# An antibody Fv against Cytophagales TsaE

The binder covers a surface made largely of loops, flanked by strands and helices, on TsaE from Cytophagales, the ATPase subunit of the tRNA threonylcarbamoyltransferase complex. Every structure and binding effect described here is a computational prediction, not a measurement.

Target sequence: MEQLQIAGYSLSEIAQVAQKICNFAGEMRIWRFEGEMGAGKTTLIQAVVRALGSSDRVQSPTFGLVNQYQDPHTGEPMYHFDFYRLADEAEAYALGCEEYFDSGAYCFVEWAERIPTLLPAQHLHLRLEILDPEHRTIVVQKYE

Starting Fv: VH: DVQLQESGPGLVKPSQSLSLTCSVTGYSVSSEYIINWIRQFPGNKLEWMGYIDYDEYTEYNPSLKNRVSITRDTSKNQFFLKLNSVTAEDTARYYCTRMDDYSEYWGQGTLVTVSA VL: DIVMTQSQKFMSTSVGDRVSITCKASQNVVAQLAWYQQKPGQSPKLLIYSTLLRHTGVPDRFTGSGSGTDFTLTINNMKSEDLADYFCQQLNQAPWTFGAGTKLELK

Computed backbone of the complex, before any changes:
Amino acid sequence: MEQLQIAGYSLSEIAQVAQKICNFAGEMRIWRFEGEMGAGKTTLIQAVVRALGSSDRVQSPTFGLVNQYQDPHTGEPMYHFDFYRLADEAEAYALGCEEYFDSGAYCFVEWAERIPTLLPAQHLHLRLEILDPEHRTIVVQKYE
Amino acid sequence: DVQLQESGPGLVKPSQSLSLTCSVTGYSVSSEYIINWIRQFPGNKLEWMGYIDYDEYTEYNPSLKNRVSITRDTSKNQFFLKLNSVTAEDTARYYCTRMDDYSEYWGQGTLVTVSA
Amino acid sequence: DIVMTQSQKFMSTSVGDRVSITCKASQNVVAQLAWYQQKPGQSPKLLIYSTLLRHTGVPDRFTGSGSGTDFTLTINNMKSEDLADYFCQQLNQAPWTFGAGTKLELK
């Protein structure tokens, strides 16, 4: 299992971190962001969207279950899911989340624990840990 | 909790500028937010005018882009709407709203009448 | 601009009824659909966001559903305090447009 580890990165380094993750990810389109509340998942997603060439604003806060961004070079959508408030996995199914995951678009997923059967087995797993108030550590693994 | 209150002159003459202040008070754990300006016309139609976020990025309704600007003063936790060259069609109740992670807050709104 | 259509401007109902208010988007809004309630003299209040998630403090008799372009707000066991105007809003693409509203009235 391939792994990328970046320890002690700060907000000022986040663009470089995002680029390293994109290079590591290759063609993987489903990205699971794991970490406690406040670990910086949404901030990292914003940096990744920018690294993929989008000038779209990643909406912060992530108000809502699904947000969409566009890559201006390809016209392809990128989707950002936050399942924190999801009461039942059936709600994600009813919204058609499986179709988004199968679409070939980037899908950045926060709180994937709420959809244990809908998340594709093949995905990029990003685990964020708080090192101190200004620094984070990330471990990135390819699940196959 | 977060509270929002709009303030400004209730009467504005045609061709002048409308200026409103949104004062935000109360406690929020989130430093990442969006402040919207939304107006409601006589007859209840709602129109999104634009937003400013915590990073001062703005987005405006294209129908208003040449007339509208949204700014802030973070030291006072205040947000400002300016609408230029007003007409009677700009008579409405003006609201500011705040979106943060899982919450949305509305002010009570302030009525602005555009009349000679 | 994405046009949000609430085809029913008025709906007559009775206390205890199940009421469904519809909203249609002119294009797919990727579930980014909100419902608001507004009573006379009050600001709009968020009821439902992301098509189906209840905002904090909203009673469970309010449910949202739909997909693609067709969305429904359902009120189960209608109460007299539910008499209000109801608006949908899409948040998929700026400008974040509202429907024209549906007024819920007693028969």
């Amino acid at each position: 299992m391939e792994q990328l580890q970046i320890a002690g990165y700060s907000l000022s380094e986040i663009a470089q971190v995002a680029q390293k993750i994109c290079n590591f990810a290759g063609e993987m389109r489903i990205w699971r962001f794991e970490g406690e509340m406040g670990a910086g998942k949404t901030t990292l997603i914003q940096a990744v969207v920018r690294a993929l060439g989008s000038s779209d604003r990643v909406q912060s806060p992530t108000f809502g279950l699904v947000n969409q961004y566009q890559d201006p070079h390809t016209g392809e959508p990128m989707y950002h899911f936050d399942f924190y408030r999801l009461a039942d996995e059936a709600e994600a199914y009813a919204l058609g989340c499986e179709e988004y995951f199968d679409s070939g678009a980037y899908c950045f997923v926060e709180w994937a624990e709420r959809i244990p059967t809908l998340l594709p087995a093949q995905h990029l797993h990003l685990r964020l840990e708080i090192l101190d108030p200004e620094h984070r550590t990330i471990v990135v693994q390819k699940y196959e | 909790d977060v509270q929002l209150q709009e303030s400004g002159p209730g009467l504005v003459k045609p061709s002048q500028s409308l200026s409103l202040t949104c004062s935000v008070t109360g406690y929020s754990v989130s430093s990442e937010y969006i402040i919207n300006w939304i107006r409601q016309f006589p007859g209840n139609k709602l129109e999104w005018m634009g937003y400013i976020d915590y990073d001062e990025y703005t987005e405006y309704n294209p129908s208003l882009k040449n007339r509208v600007s949204i700014t802030r003063d973070t030291s006072k936790n205040q947000f400002f709407l300016k609408l230029n060259s007003v007409t009677a069609e700009d008579t409405a109740r003006y609201y500011c709203t705040r979106m943060d992670d899982y919450s949305e807050y509305w002010g009570q709104g302030t009525l602005v009448t555009v009349s000679a | 601009d994405i046009v949000m259509t609430q085809s029913q401007k008025f709906m007559s109902t009775s206390v205890g009824d199940r009421v469904s208010i519809t909203c249609k988007a002119s294009q797919n809004v990727v579930a980014q659909l909100a419902w608001y309630q507004q009573k006379p003299g009050q600001s709009p209040k968020l009821l439902i966001y992301s098509t189906l998630l209840r905002h904090t403090g909203v009673p469970d008799r309010f449910t949202g559903s739909g997909s693609g372009t067709d969305f429904t707000l359902t009120i189960n066991n209608m109460k007299s305090e539910d008499l209000a105007d109801y608006f949908c809003q899409q948040l998929n693409q700026a400008p974040w447009t509202f429907g024209a509203g549906t007024k819920l009235e007693l028969k």

Numbering runs sequentially along each chain and follows no antibody scheme. Binder residues are labelled heavy or light; all others belong to the target. Each variant is compared with the parent sequence, the best design up to that point.

## The CDR-H2, CDR-H3 and CDR-L2 contacts

With heavy D53E and heavy Y102L, predicted binding deteriorates sharply. In the parent, heavy Asp53 of CDR-H2 forms a salt bridge with Arg57, while heavy Tyr102 of CDR-H3 hydrogen-bonds to Asp82 and lies against Tyr84 and Arg85. Glutamate lengthens the acid, and leucine lacks both ring and hydroxyl. The variant cannot be placed reliably, so either could be responsible.

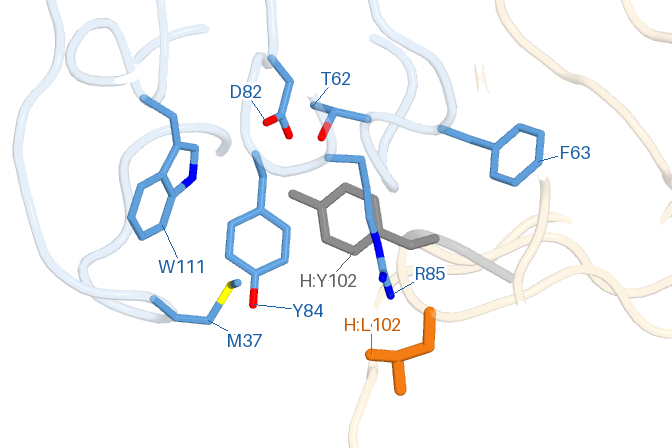
Heavy Y102L overlaid on the parent pose near Asp82, Tyr84 and Arg85, with the old side chain gray, the new one orange and target residues blue. Throughout, dashed lines are the polar contacts of just the one model drawn; the text counts only contacts that most of the models share.

Following heavy Y102K, light S50G and light N92F, the binder is expected to hold the target far less tightly. Lysine could pair with Asp82, but would also sit near Arg85. Light Ser50 of CDR-L2 hydrogen-bonds to the Leu65 backbone, and light Asn92 of CDR-L3 to Gln68. Both polar side chains are lost, and no dependable pose emerges.

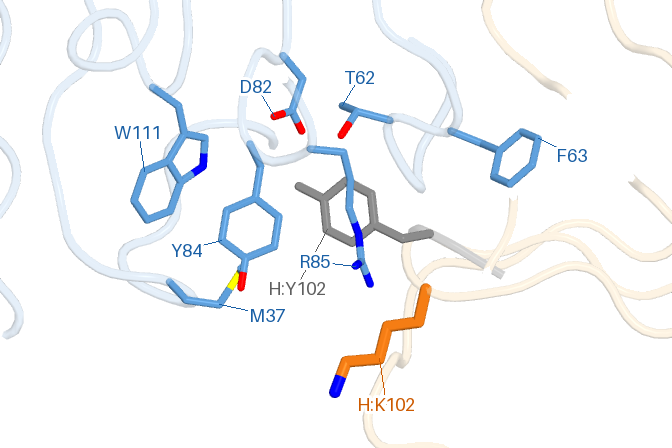
Heavy Y102K overlaid on the parent pose beside Asp82, Tyr84 and Arg85.

The computed outcome for heavy Y57H with light L52Q is a large loss. Heavy Tyr57 rests against Arg57, and light Leu52 against helical Glu91 and Leu95. A smaller ring and a polar amide plausibly cover these surfaces less well, though the new placement is too uncertain to tell.

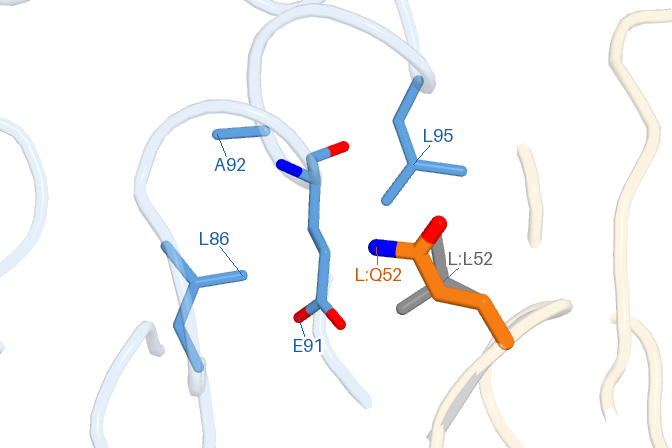
Light L52Q overlaid on the parent pose near Glu91 and Leu95.

What heavy D101Y, heavy Y102M and light V30I produce is weaker predicted binding. Heavy Asp101 touched Pro61, whereas the tyrosine hydrogen-bonds to Thr42, Ser60, Asp82 and Glu110. But the pose shifts, heavy Met102 only grazes Tyr84, and light residue 30 in CDR-L1 trades Val66, Tyr79 and Tyr100 for Gln68. One richly connected residue apparently cannot offset the losses around it.

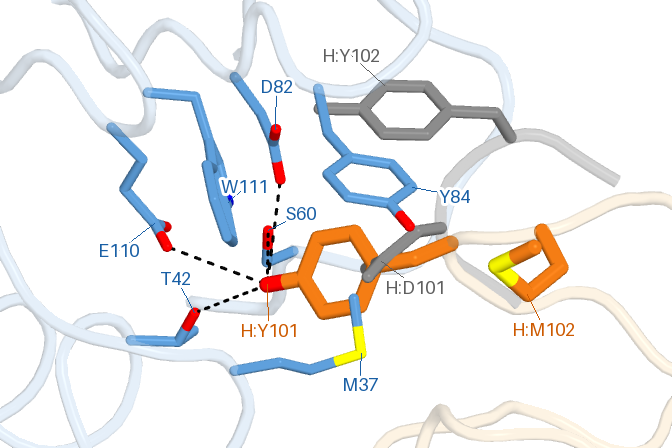
Heavy D101Y and Y102M near Ser60, Asp82 and Tyr84, with the old binder overlaid on the new pose.

Heavy D101N with light S50G is modelled as strongly affinity-reducing, and leaves the pose unresolved. The first neutralizes the acid beside Pro61; the second removes the hydroxyl beside the Leu65 backbone and adds flexibility. Both variants with light Gly50 fare badly, which hints that the serine matters without isolating it.

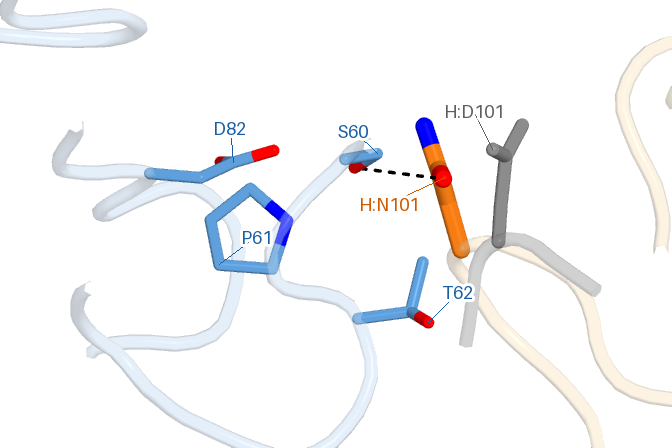
Heavy D101N beside Ser60, Pro61, Thr62 and Asp82.

The heavy Y102M, light L53F variant is dropped, being predicted to bind much worse. Methionine cannot reproduce the tyrosine's hydrogen bond to Asp82, and phenylalanine may crowd the spot where light Leu53 meets Leu65 and Arg85. No trustworthy complex is available to check either idea.

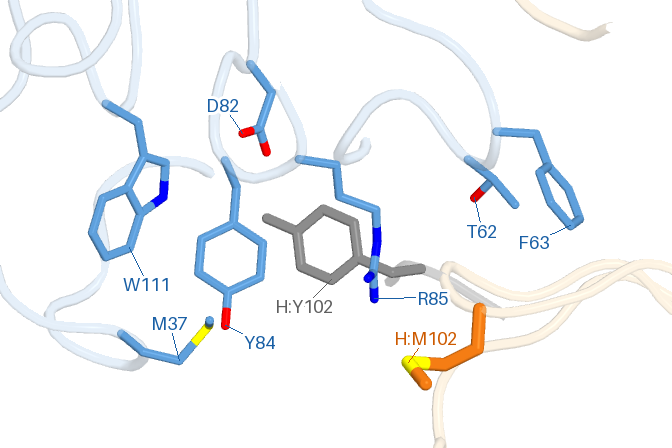
Heavy Y102M near Asp82, Tyr84 and Arg85.

## Around Phe63 and Gly64

With heavy Y102W, light Y49L and light Q93K, predicted binding improves. Heavy Trp102 gives up the Asp82 hydrogen bond and the Tyr84 contact, but its broad indole spans Gly64, Leu65, Asp82 and Arg85. Light residue 49, in the framework, keeps Phe63 and releases Gly64, so the smaller leucine may make room for the tryptophan. Light residue 93 has no lasting contact in either form.

Nearby, heavy Asp101 leaves Pro61 to hydrogen-bond with Thr62 and, backbone to backbone, with Gly64. Light Leu91 reaches Phe63, while heavy Glu32 and heavy Tyr54 lose Ser60. All three substitutions enter the parent sequence.

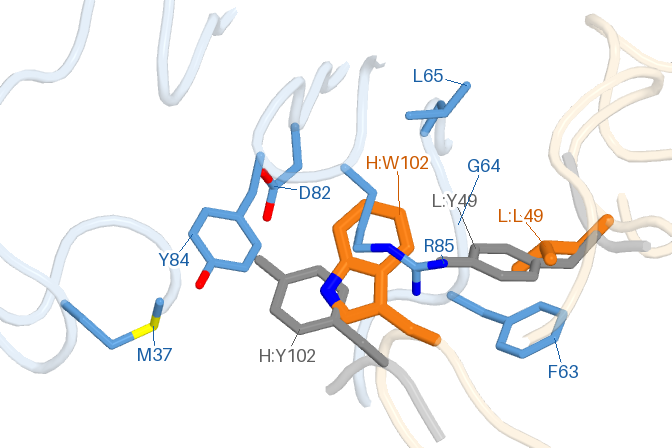
Heavy Y102W and light Y49L around Phe63, Gly64, Leu65, Asp82 and Arg85.

Following the reversions heavy W102Y and light L49Y, the binder is expected to bind far less tightly, and its placement becomes uncertain. This is the starting design plus light Lys93, so the lysine alone does not appear to deliver the gain. That points to the tryptophan over Gly64 and Leu65, the leucine against Phe63, or both.

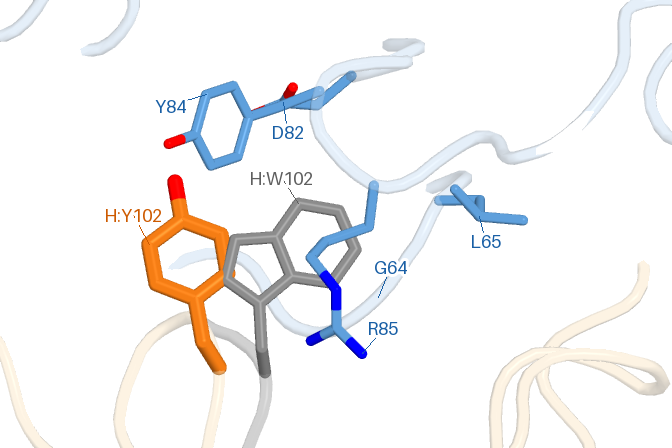
Heavy W102Y overlaid on the parent pose near Gly64, Leu65, Asp82 and Arg85.

The computed outcome for heavy Y51F with light L49I is a large loss. Phenylalanine deletes the hydroxyl with which heavy Tyr51 of CDR-H2 hydrogen-bonds to Ser60 in this parent. Isoleucine branches closer to the backbone than leucine and may fit Phe63 differently. Conservative as both look, no convincing pose survives.

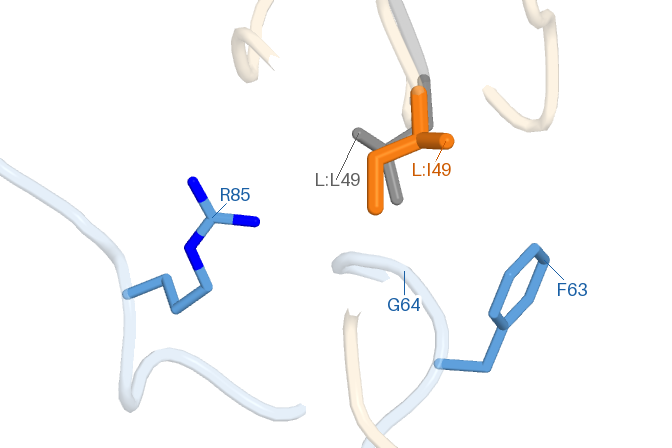
Light L49I near Phe63, Gly64 and Arg85.

What heavy D100G and light L52M produce is much weaker predicted binding, with no settled pose. Heavy Asp100 only brushes Thr62 and Phe63, so any cost of glycine may lie in loosening CDR-H3. Methionine keeps light residue 52 hydrophobic, but offers Glu91 and Leu95 a more flexible, unbranched partner.

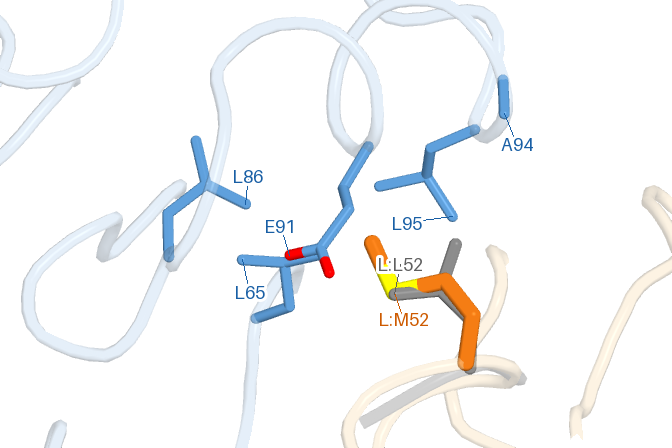
Light L52M near Glu91, Ala94 and Leu95.

Heavy E32G, heavy I34V and light L53M together are modelled as strongly affinity-reducing. In CDR-H1, heavy Glu32 skims Thr43 and Pro61, and heavy Ile34 sits against Pro61. Shrinking both could uncover the proline, while methionine reshapes the contact with Leu65 and Arg85. The pose is again too doubtful to confirm this.

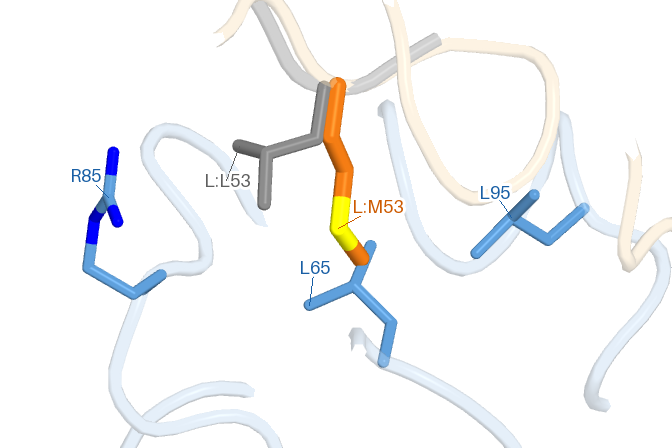
Light L53M overlaid on the parent pose near Leu65, Arg85 and Leu95.

The heavy D101E, light A94V variant is kept, being predicted to bind better. Heavy Glu101 retains the backbone hydrogen bond to Gly64, but loses the one to Thr62 and brings its negative charge close to Asp82. Light residue 94 in CDR-L3 makes no steady contact before or after. The contacts do not explain this gain.

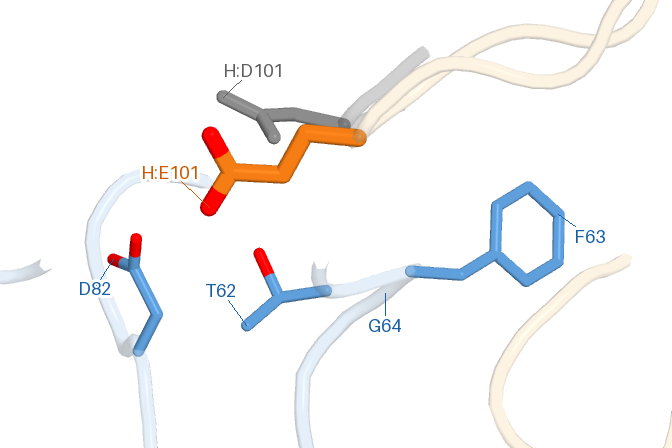
Heavy D101E beside Thr62, Phe63, Gly64 and Asp82.

With heavy V29S and heavy E104L, predicted binding improves. Heavy Glu104 of CDR-H3 has no persistent contact in this parent, whereas leucine settles against Phe63, a natural partner for a nonpolar side chain. Heavy residue 29 stays off the target, yet heavy Glu32 and heavy Tyr54 now hydrogen-bond to Ser60, so an indirect effect through CDR-H1 is possible. Both substitutions are carried forward.

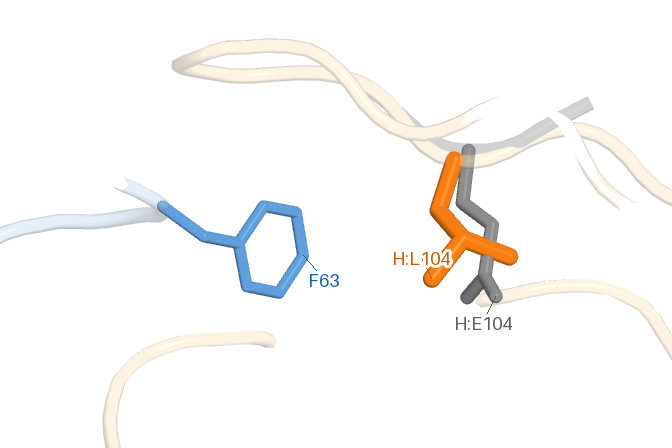
Heavy E104L beside Phe63.

## CDR-H3 and the Arg57 to Asn67 stretch

Following heavy M99R and heavy W102Y, the binder is expected to bind far less tightly. Heavy Arg99 keeps the methionine's contact with Phe63 and adds a hydrogen bond to Gln59, but puts a charge in nonpolar company. Heavy Tyr102 meets Thr62, Tyr84 and Arg85, abandoning Gly64, Leu65 and Asp82. CDR-H1 also loses contacts with Ser60 and Pro61, and these losses seem to outweigh the new bonds.

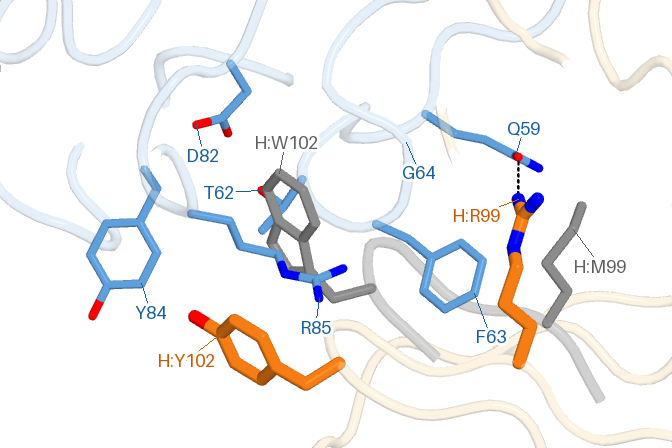
Heavy W102Y and M99R among Gln59, Phe63, Gly64, Tyr84 and Arg85.

The computed outcome for heavy D53K with light Q32H is a large loss. Lysine ends the salt bridge with Arg57, probably through repulsion. Light His32 in CDR-L1 touches Val66 and Asn67 but lacks the glutamine's hydrogen bond to the Val66 backbone. The heavy Glu32 and heavy Tyr54 hydrogen bonds to Ser60 vanish too.

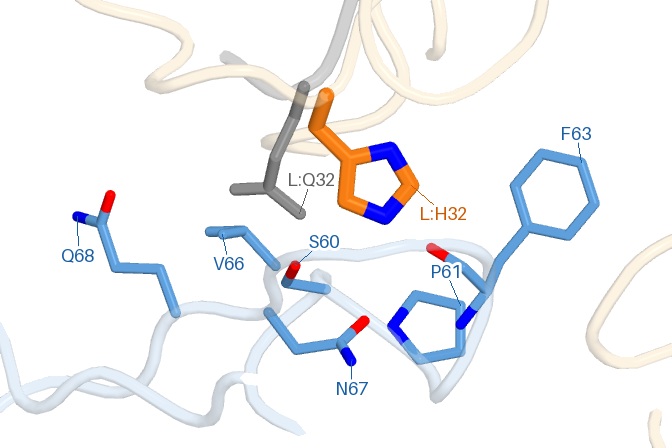
Light Q32H near Val66, Asn67 and Gln68.

What heavy E101D and heavy W102F produce is much weaker predicted binding. Heavy Asp101 loses the Gly64 backbone bond and merely skirts Ser60 through Phe63, while heavy Phe102 keeps only Arg85. Aspartate made that bond earlier alongside tryptophan, suggesting that the indole helps position this loop.

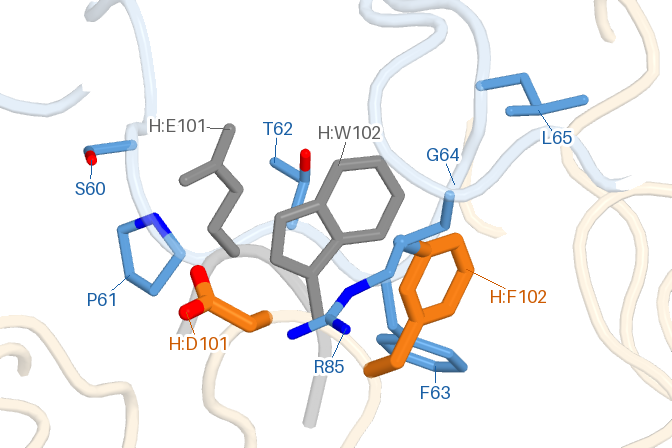
Heavy W102F and E101D near Thr62, Phe63, Gly64, Leu65 and Arg85.

Heavy Y57F with heavy S103W is modelled as affinity-reducing. Heavy Phe57 still lies against Arg57, and heavy Trp103, like the serine, scarcely reaches Phe63, so its bulk buys no evident contact. The heavy Glu32 hydrogen bond and heavy Tyr54 packing at Ser60 are lost, perhaps through a small rearrangement.

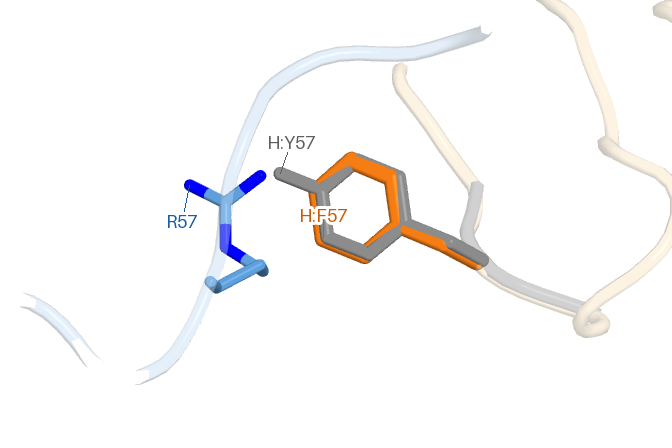
Heavy Y57F beside Arg57.

## The whole interface

The best design carries heavy V29S, D101E, Y102W and E104L with light Y49L, Q93K and A94V. It is predicted to bind far better than the starting Fv, and its interface is modelled with confidence.

Final Fv: VH: DVQLQESGPGLVKPSQSLSLTCSVTGYSSSSEYIINWIRQFPGNKLEWMGYIDYDEYTEYNPSLKNRVSITRDTSKNQFFLKLNSVTAEDTARYYCTRMDEWSLYWGQGTLVTVSA VL: DIVMTQSQKFMSTSVGDRVSITCKASQNVVAQLAWYQQKPGQSPKLLILSTLLRHTGVPDRFTGSGSGTDFTLTINNMKSEDLADYFCQQLNKVPWTFGAGTKLELK

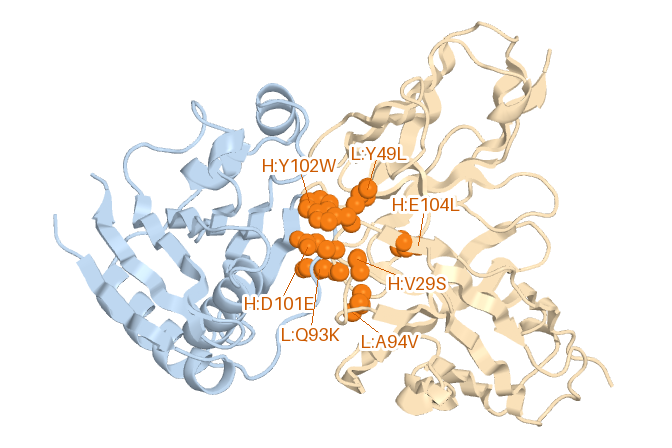
The final complex, with the target pale blue, the binder pale orange and side chains that differ from the start as orange spheres.

The predictions favor a nonpolar cradle for Phe63, formed by heavy Met99, heavy Leu104, light Leu49 and light Leu91. Beside it they favor heavy Trp102 across Gly64, Leu65, Asp82 and Arg85, with heavy Glu101 bonding to Gly64 through its backbone. Light Leu52 and light Leu53 extend the hydrophobic cover to Leu95 and Leu65.

Around this core, the preferred design keeps an acid at heavy 53 and an aromatic ring at heavy 57 for Arg57, and hydrogen-bonding side chains at heavy 32 and 54 for Ser60. Light Ser50 and light Gln32 satisfy the backbone of Leu65 and Val66, and light Asn92 pairs with Gln68.

The predictions argue against smaller side chains at heavy 102, positive charge facing Arg57 or crowding Phe63, glycine in the contacting loops, and new contacts gained by displacing existing ones. Because every variant combines substitutions, these preferences are firmer for the combinations than for any single residue.